Q: Which surface does this 64-residue minibinder cover? Its target is an Acetoanaerobium cAMP-binding domain, of the kind found in CRP or the regulatory subunits of cAMP-dependent protein kinases.

Target: MDTRLYNSLRKSIIFKDVSEVNFNEIVNEIPFRILDYKKNEILFFEGDDCNSIGIVLDGEVEVNKGLTIGKKVNITKIKAGDMFAEAVVFSQYHKFPATIEASSDSKVLFISRENIVKMCSKYPDFIEKFMGILSTKISILNNKVSLLSMKSIRHKILFYISKEGKQDKNGHLSIKIAKQDLANKIGVERPSLSRELIKMQDENMLNMDGKKITVICDINDYLI

Starting binder: VRVPSPRRLEPYDWNPETGAFEPSPDPDDPYEGMTDEERRARFEALARERGLSEERIARQLALF

Predicted complex (target, then binder):
């Protein structure tokens, strides 16, 4: 394997935390498949069978929901070092839920489902990394669902601080964040956020000092 | 079933025994043995079966 390909694969999200010894054994035991794609070329259509994960070694691909109906609706970009199909290849139906298209000339390395299983069975640091990536995505999705289901802006504020806050010297949870960024993170309009923060401060639920927001109330009294 | 590109893709596999990437034809290639005209027609048929619009089909064919 030439040095550039080796380094690109070694630094990829799935291999960067695997030991060098185990990575070199994997490279010496596991067949990888590479394809080169032209800009705008479709790699997979929505509904195609998914039997491999893809790692972008060079260039960029994008995930487009609804492309098969002639219109792009949602676009996620997968850059060099990142991967796709990791959440699909072991799913019950293992079919692409969206179309994958090269947004630039791209080199993509594929690892079959069978070889992922082989690596997981032999290398504890690989299975720990692979499961860790999936677990993190589940946690992020669960947090987004929780935020969307909350009925009030103050519930969303307290939930966000409960997840992202750090305990200060007085034992209170606090964050340092611009109000526009907080509004974006919890999916509300900034004027609505600002009004609710003022109400919560007036009710002695929190204090604001510039970008610092400190929760004074017992969060558990409000997050059930 | 996949709807692969009608372009003659040239996959290559890492062969650990030789320490090299080697040409590796896809044994499930739905276009094997076809002329360029036949590959385009086959892609159109597969893409229509999967519900692609005529605009998307033409865009992909224009790459090749």
């Amino acid at each position: 394997m030439d040095t550039r390909l080796y380094n690109s694969l070694r630094k990829s999200i799935i291999f960067k935390d695997v030991s060098e010894v185990n990575f070199n054994e994997i490279v010496n035991e596991i067949p990888f498949r590479i394809l080169d794609y032209k800009k705008n070329e479709i790699l997979f259509f929505e509904g195609d069978d998914c039997n491999s994960i893809g790692i972008v070694l060079d260039g960029e691909v994008e995930v487009n929901k609804g492309l098969t109906i002639g219109k792009k609706v949602n676009i996620t970009k997968i850059k060099a070092g990142d991967m796709f199909a990791e959440a699909v290849v072991f799913s019950q139906y293992h079919k692409f839920p969206a179309t994958i298209e090269a947004s630039s000339d791209s080199k993509v390395l594929f690892i079959s489902r069978e070889n992922i299983v082989k690596m997981c069975s032999k290398y504890p640091d690989f299975i720990e990394k692979f499961m860790g990536i999936l677990s993190t995505k589940i946690s992020i999705l669960n947090n987004k669902v929780s935020l969307l289901s909350m009925k009030s802006i103050r519930h969303k504020i307290l939930f966000y601080i409960s997840k992202e806050g750090k305990q200060d010297k007085n034992g209170h949870l606090s964050i340092k964040i611009a109000k526009q960024d907080l509004a974006n993170k919890i999916g509300v309009e900034r004027p609505s956020l600002s009004r609710e923060l003022i109400k919560m401060q007036d009710e002695n639920m929190l204090n604001m000092d510039g970008k610092k927001i400190t929760v004074i109330c017992d969060i558990n009294d409000y997050l059930i | 079933v996949r709807v692969p590109s009608p372009r003659r893709l040239e996959p290559y596999d890492w062969n650990p025994e030789t320490g090299a990437f080697e040409p590796s034809p896809d044994p499930d290639d739905p276009y094997e043995g076809m002329t360029d005209e036949e590959r385009r027609a086959r892609f159109e048929a597969l893409a229509r079966e999967r519900g692609l619009s005529e605009e998307r089909i033409a865009r992909q064919l224009a790459l090749f």

A: It covers the target's strand from Arg33 to Tyr37, a neighbouring hydrophobic patch, and the following loop, which carries Glu41, Phe45 and Asp48. All structures and binding outcomes here are computed, not measured.

Q: What does Y12R+A20D do?

A: It scores far above the start and becomes the best design so far. Binder Arg12 keeps tyrosine's backbone pairing with target Ile34 and trades a hydrogen bond to target Lys107 for a salt bridge with Asp36. On the binder's second strand, Asp20 reaches target Met1 and Asp2, where alanine has no lasting contact. Either edit could explain the gain, and both carry forward.

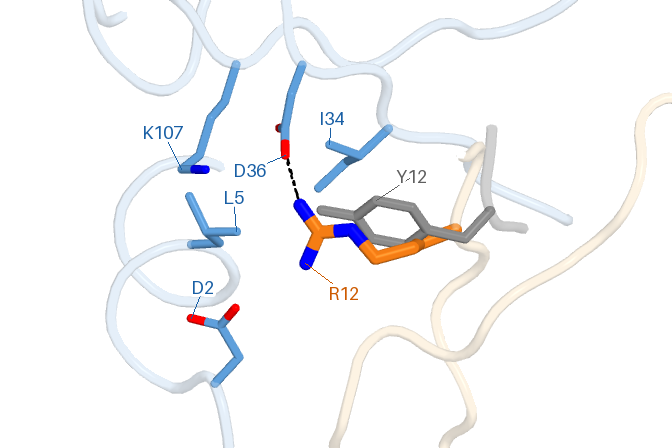
Y12R is shown with the old side chain gray, the new one orange, and target residues including Ile34, Asp36 and Lys107 blue. Here and below, any dashes link polar atoms that lie close in one sampled model; a bond that most other predictions lack is treated as absent in the text.

Q: How about R7K+L52M?

A: This variant underperforms the best design so far by a wide margin in silico. The binder's loop residue Arg7 forms a salt bridge with target Glu41 and hydrogen-bonds to the Asp36 backbone; lysine holds neither. Binder Met52 keeps leucine's contact with target Phae45 and adds Ile42. Arginine's branched end may matter beyond its charge, though the edits are not separated.

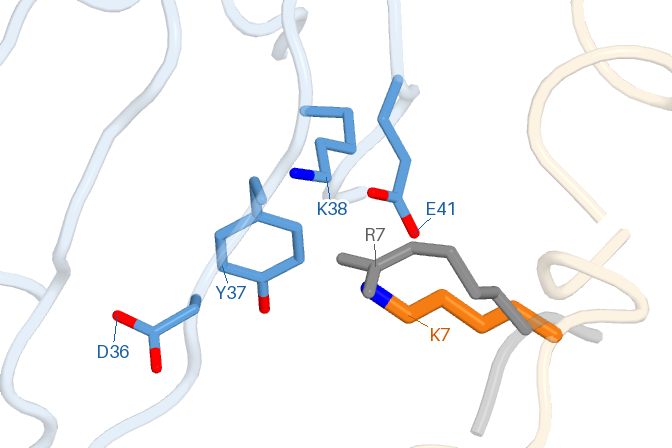
R7K appears beside target Asp36, Lys38 and Glu41.

Q: And R7L+E55D?

A: It scores below the best design so far. Binder Leu7 rests against target Glu41 but cannot make arginine's polar bonds. In the binder's second helix, position 55 gives up only a glancing contact with target Ile69, so losing Arg7 seems the likelier cost.

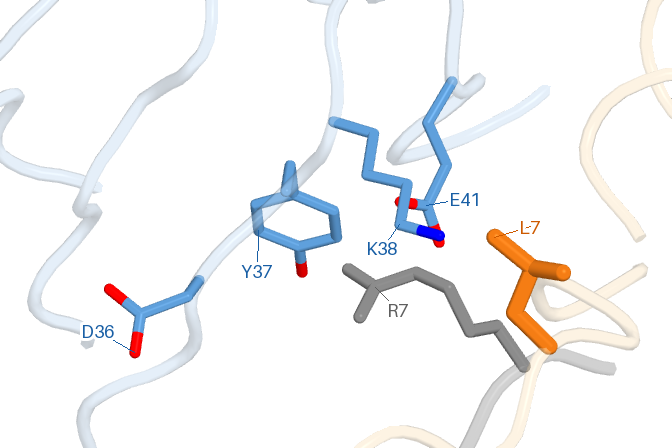
R7L is drawn with target Asp36, Lys38 and Glu41.

Q: What happens with D13V+P16Q?

A: The pair underperforms in silico. On the binder's first strand, Val13 still touches target Arg33 but lacks aspartate's salt bridge, and binder Trp14 loses its backbone bond to target Phe32. Binder Gln16 meets target Asn28 just as proline does. Neither edit can be singled out.

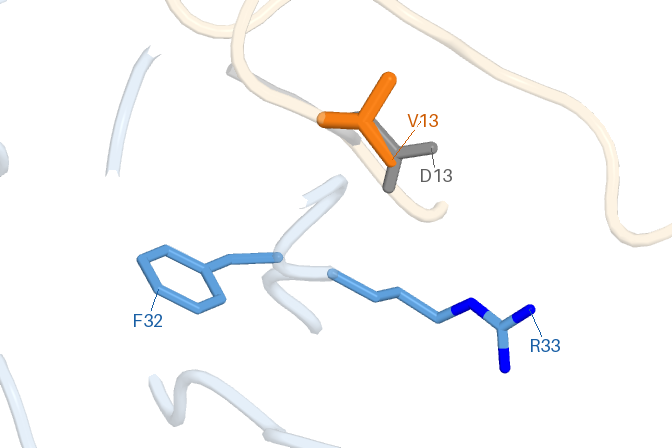
D13V sits beside target Phe32 and Arg33.

Q: What about R12K alone?

A: It scores far below the best design so far, and the binder cannot be placed reliably. Lysine keeps the charge, so arginine's reach and hydrogen-bonding geometry may be what suit target Asp36.

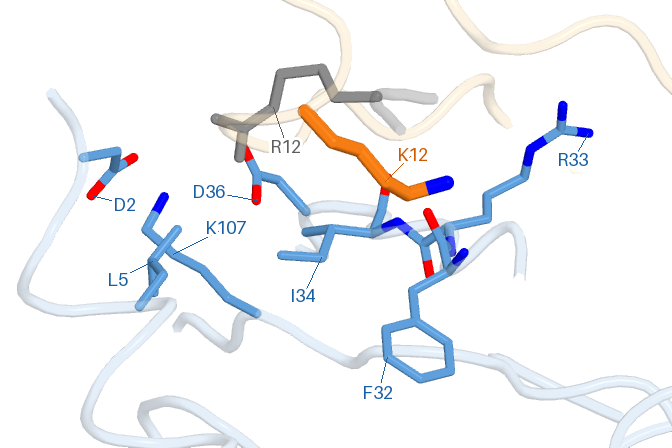
R12K is overlaid on the earlier pose, with target Ile34, Asp36 and Lys107.

Q: How does F21K+F43I fare?

A: It underperforms heavily in silico, with no dependable binding arrangement. Binder Phe21 normally nestles against target Leu5, Ile34 and Leu109, while Phe43, in the binder's first helix, meets target Phe45. A charge in that hydrophobic patch is plausibly costly, though losing the second ring may contribute.

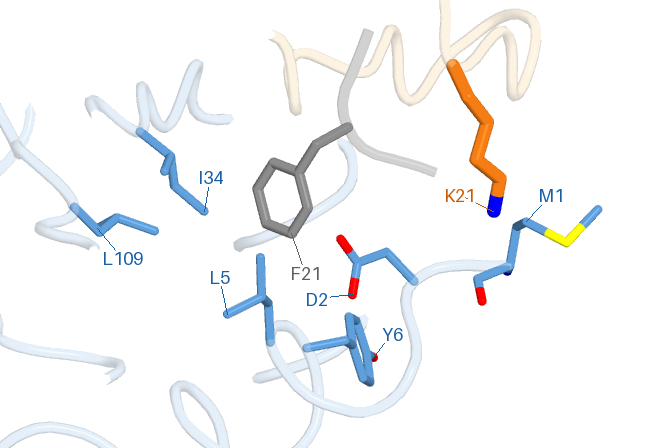
F21K is superimposed on the earlier pose, with target Leu5, Ile34 and Leu109.

Q: And P16G+G19L?

A: This one scores far below the best design so far, and its placement is uncertain. Beforehand, binder Pro16 touches target Asn28 and binder Gly19 pairs backbones with target Met1. Replacing a rigid proline and a flexible glycine may disturb the turn between the binder's strands.

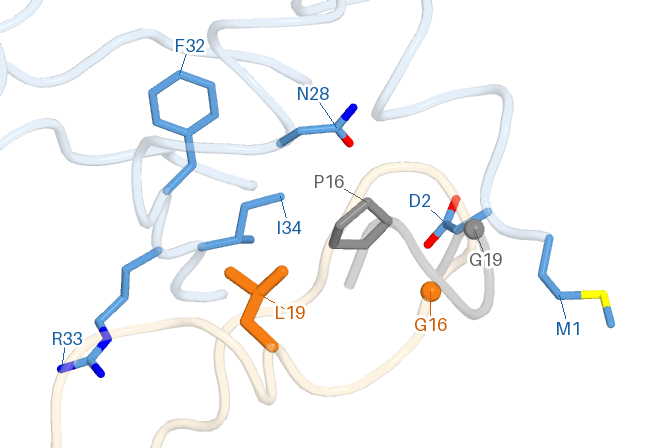
P16G+G19L is laid over the earlier pose, with target Met1, Asn28 and Phe32.

Q: What comes of D13N+Q60A?

A: In silico, it underperforms by a large margin. Binder Asn13 touches target Phe32 instead of pairing with Arg33. In the binder's second helix, Ala60 loses glutamine's hydrogen bonds to the backbone of target Asn40 and Ile42. That may loosen the helix's hold, but the two effects are entangled.

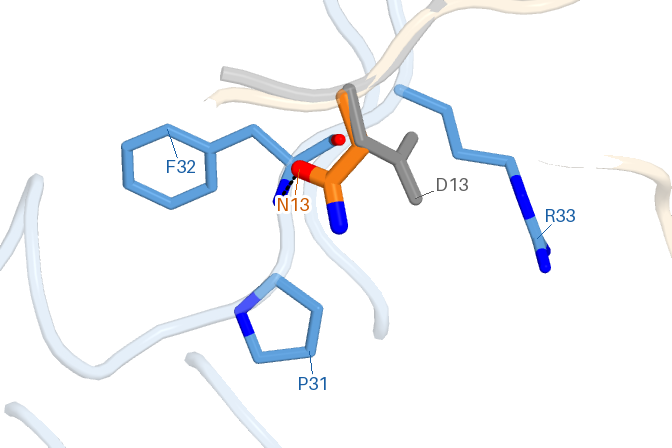
D13N appears with target Pro31, Phe32 and Arg33.

Q: What does S5Y+R7Y do?

A: It scores far below the best design so far, leaving no trustworthy pose. Binder Ser5 and Arg7 both make polar bonds to target Glu41, and two bulky, neutral rings probably cannot reproduce that arrangement.

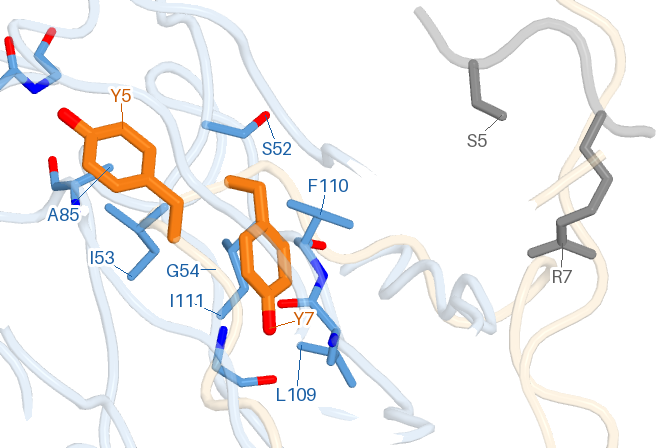
S5Y+R7Y is overlaid on the earlier pose, with target residues including Ile53, Val88 and Phe110.

Q: How about W14L?

A: Leucine greatly underperforms tryptophan in silico, and the binder's position becomes unclear. Binder Trp14 lies against target Tyr6 and Val27, a surface that a smaller hydrophobic side chain presumably cannot span.

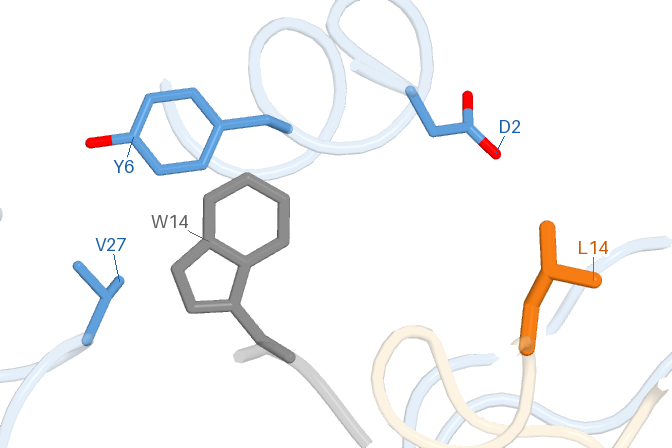
W14L is set onto the earlier pose, with target Tyr6 and Val27.

Q: And R56N?

A: It scores about level with the best design so far and is not kept. This residue in the binder's second helix swaps a hydrogen bond to target Thr99 for one to the Leu67 backbone, perhaps an even trade.

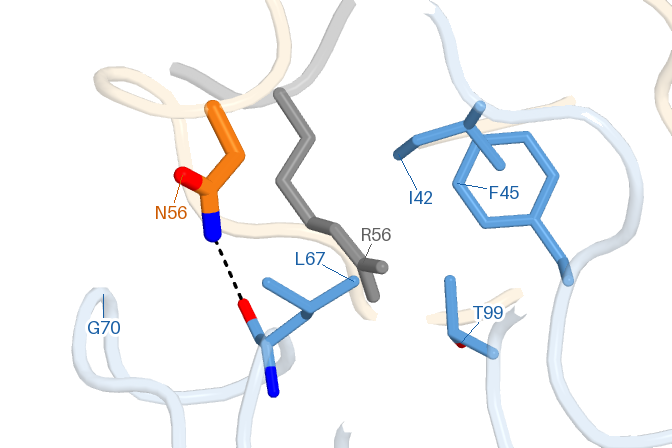
R56N is shown with target Phe45, Leu67 and Thr99.

Q: What happens with D13A+E55W?

A: It outperforms the best design so far in silico, and both edits carry forward. Binder Ala13 gives up the salt bridge to target Arg33, and binder Trp55 finds no stable partner. Binder Trp14 gains a hydrogen bond to target Asn28 while losing its backbone bond to Phe32. These contacts don't clearly explain the gain, but they suggest that the same two losses alone don't account for the D13V and D13N variants.

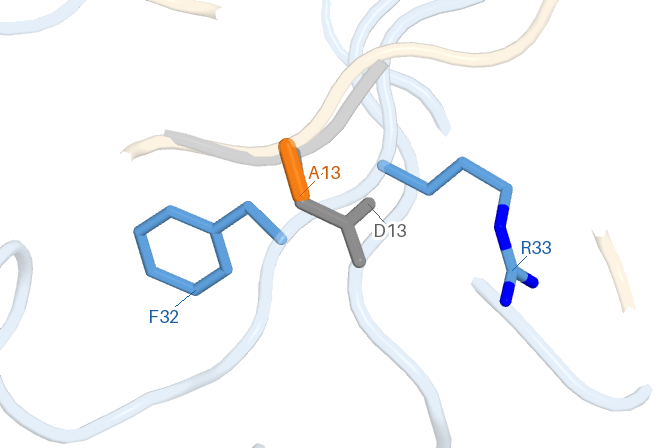
D13A is drawn beside target Phe32 and Arg33.

Q: How does A13W+R59N fare?

A: It scores far below the updated best design so far. Binder Trp13 reaches target Pro31, where alanine only brushes Phe32, and neighbouring binder Trp14 loses target Tyr6, Val27 and Asn28. Binder Asn59 lacks arginine's bonds to target Glu101 and Asn40. Crowding on the strand, a lost helix anchor, or both could be responsible.

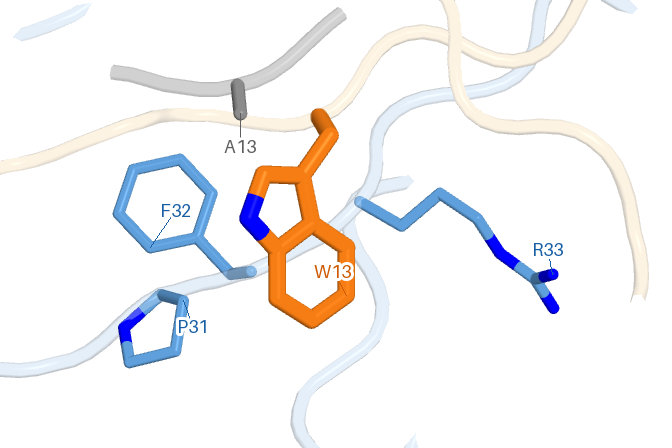
A13W appears with target Pro31, Phe32 and Arg33.

Q: What about P11S?

A: It scores above the best design so far and takes its place. Binder Ser11 only grazes target Leu35, which proline rests against, but binder Glu10 gains a backbone hydrogen bond with target Asp36. Removing proline's constraint may let the strand pairing extend.

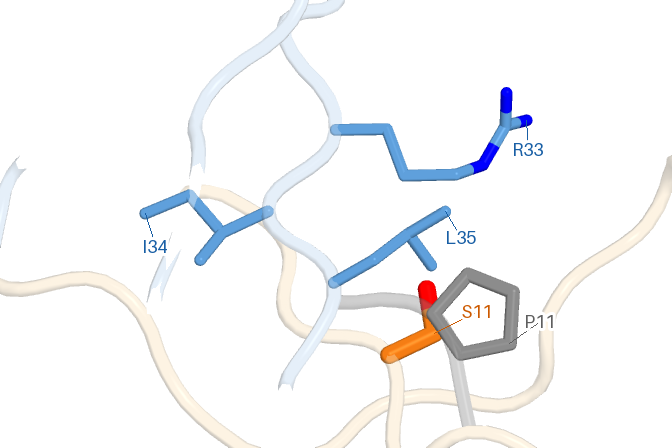
P11S is shown alongside target Arg33, Ile34 and Leu35.

Q: And W14M?

A: It underperforms sharply in silico. Binder Met14 recovers the backbone bond to target Phe32 but loses tryptophan's contacts with Tyr6, Val27 and Asn28. As with leucine, the missing broad ring is the likely cause.

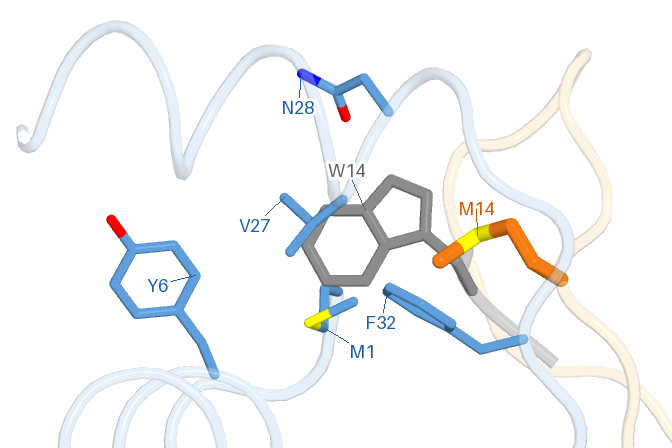
W14M is drawn with target Tyr6, Val27, Asn28 and Phe32.

Q: Which design is best overall?

A: The one carrying P11S+Y12R+D13A+A20D+E55W, which scores far above the start and has a confidently predicted interface.

Final binder: VRVPSPRRLESRAWNPETGDFEPSPDPDDPYEGMTDEERRARFEALARERGLSEWRIARQLALF

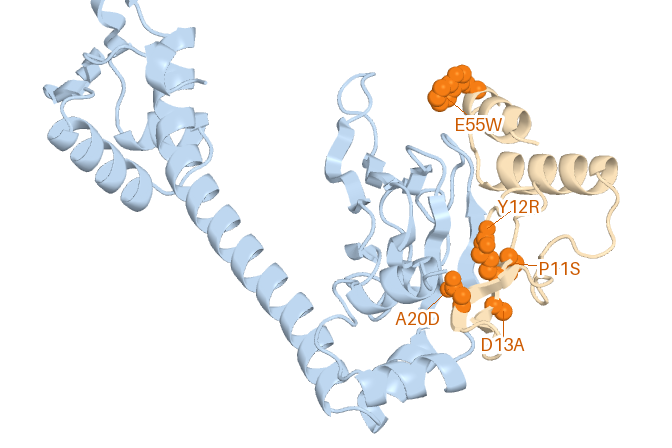
The final complex shows the target in pale blue, the binder in pale orange, and side chains changed from the start as orange spheres.

Q: What does this target want from a binder?

A: The predictions favor a strand that pairs with the backbone of target Ile34 and Asp36, with serine over proline at binder position 11 and arginine at 12. They favor large aromatics beside it: binder Trp14 against target Tyr6 and Val27 and, less certainly, binder Phe21 against target Leu5, Ile34 and Leu109.

Paired edits also point toward keeping binder Ser5 and Arg7 on target Glu41, binder Arg59 on target Glu101, and binder Gln60 on the target's Ile42 backbone. Binder position 13 can be small and uncharged, and 56 tolerates asparagine. The predictions argue against shrinking binder Trp14 or treating lysine as a substitute for Arg12, and probably against a charge at 21 or remodelling the turn between the strands.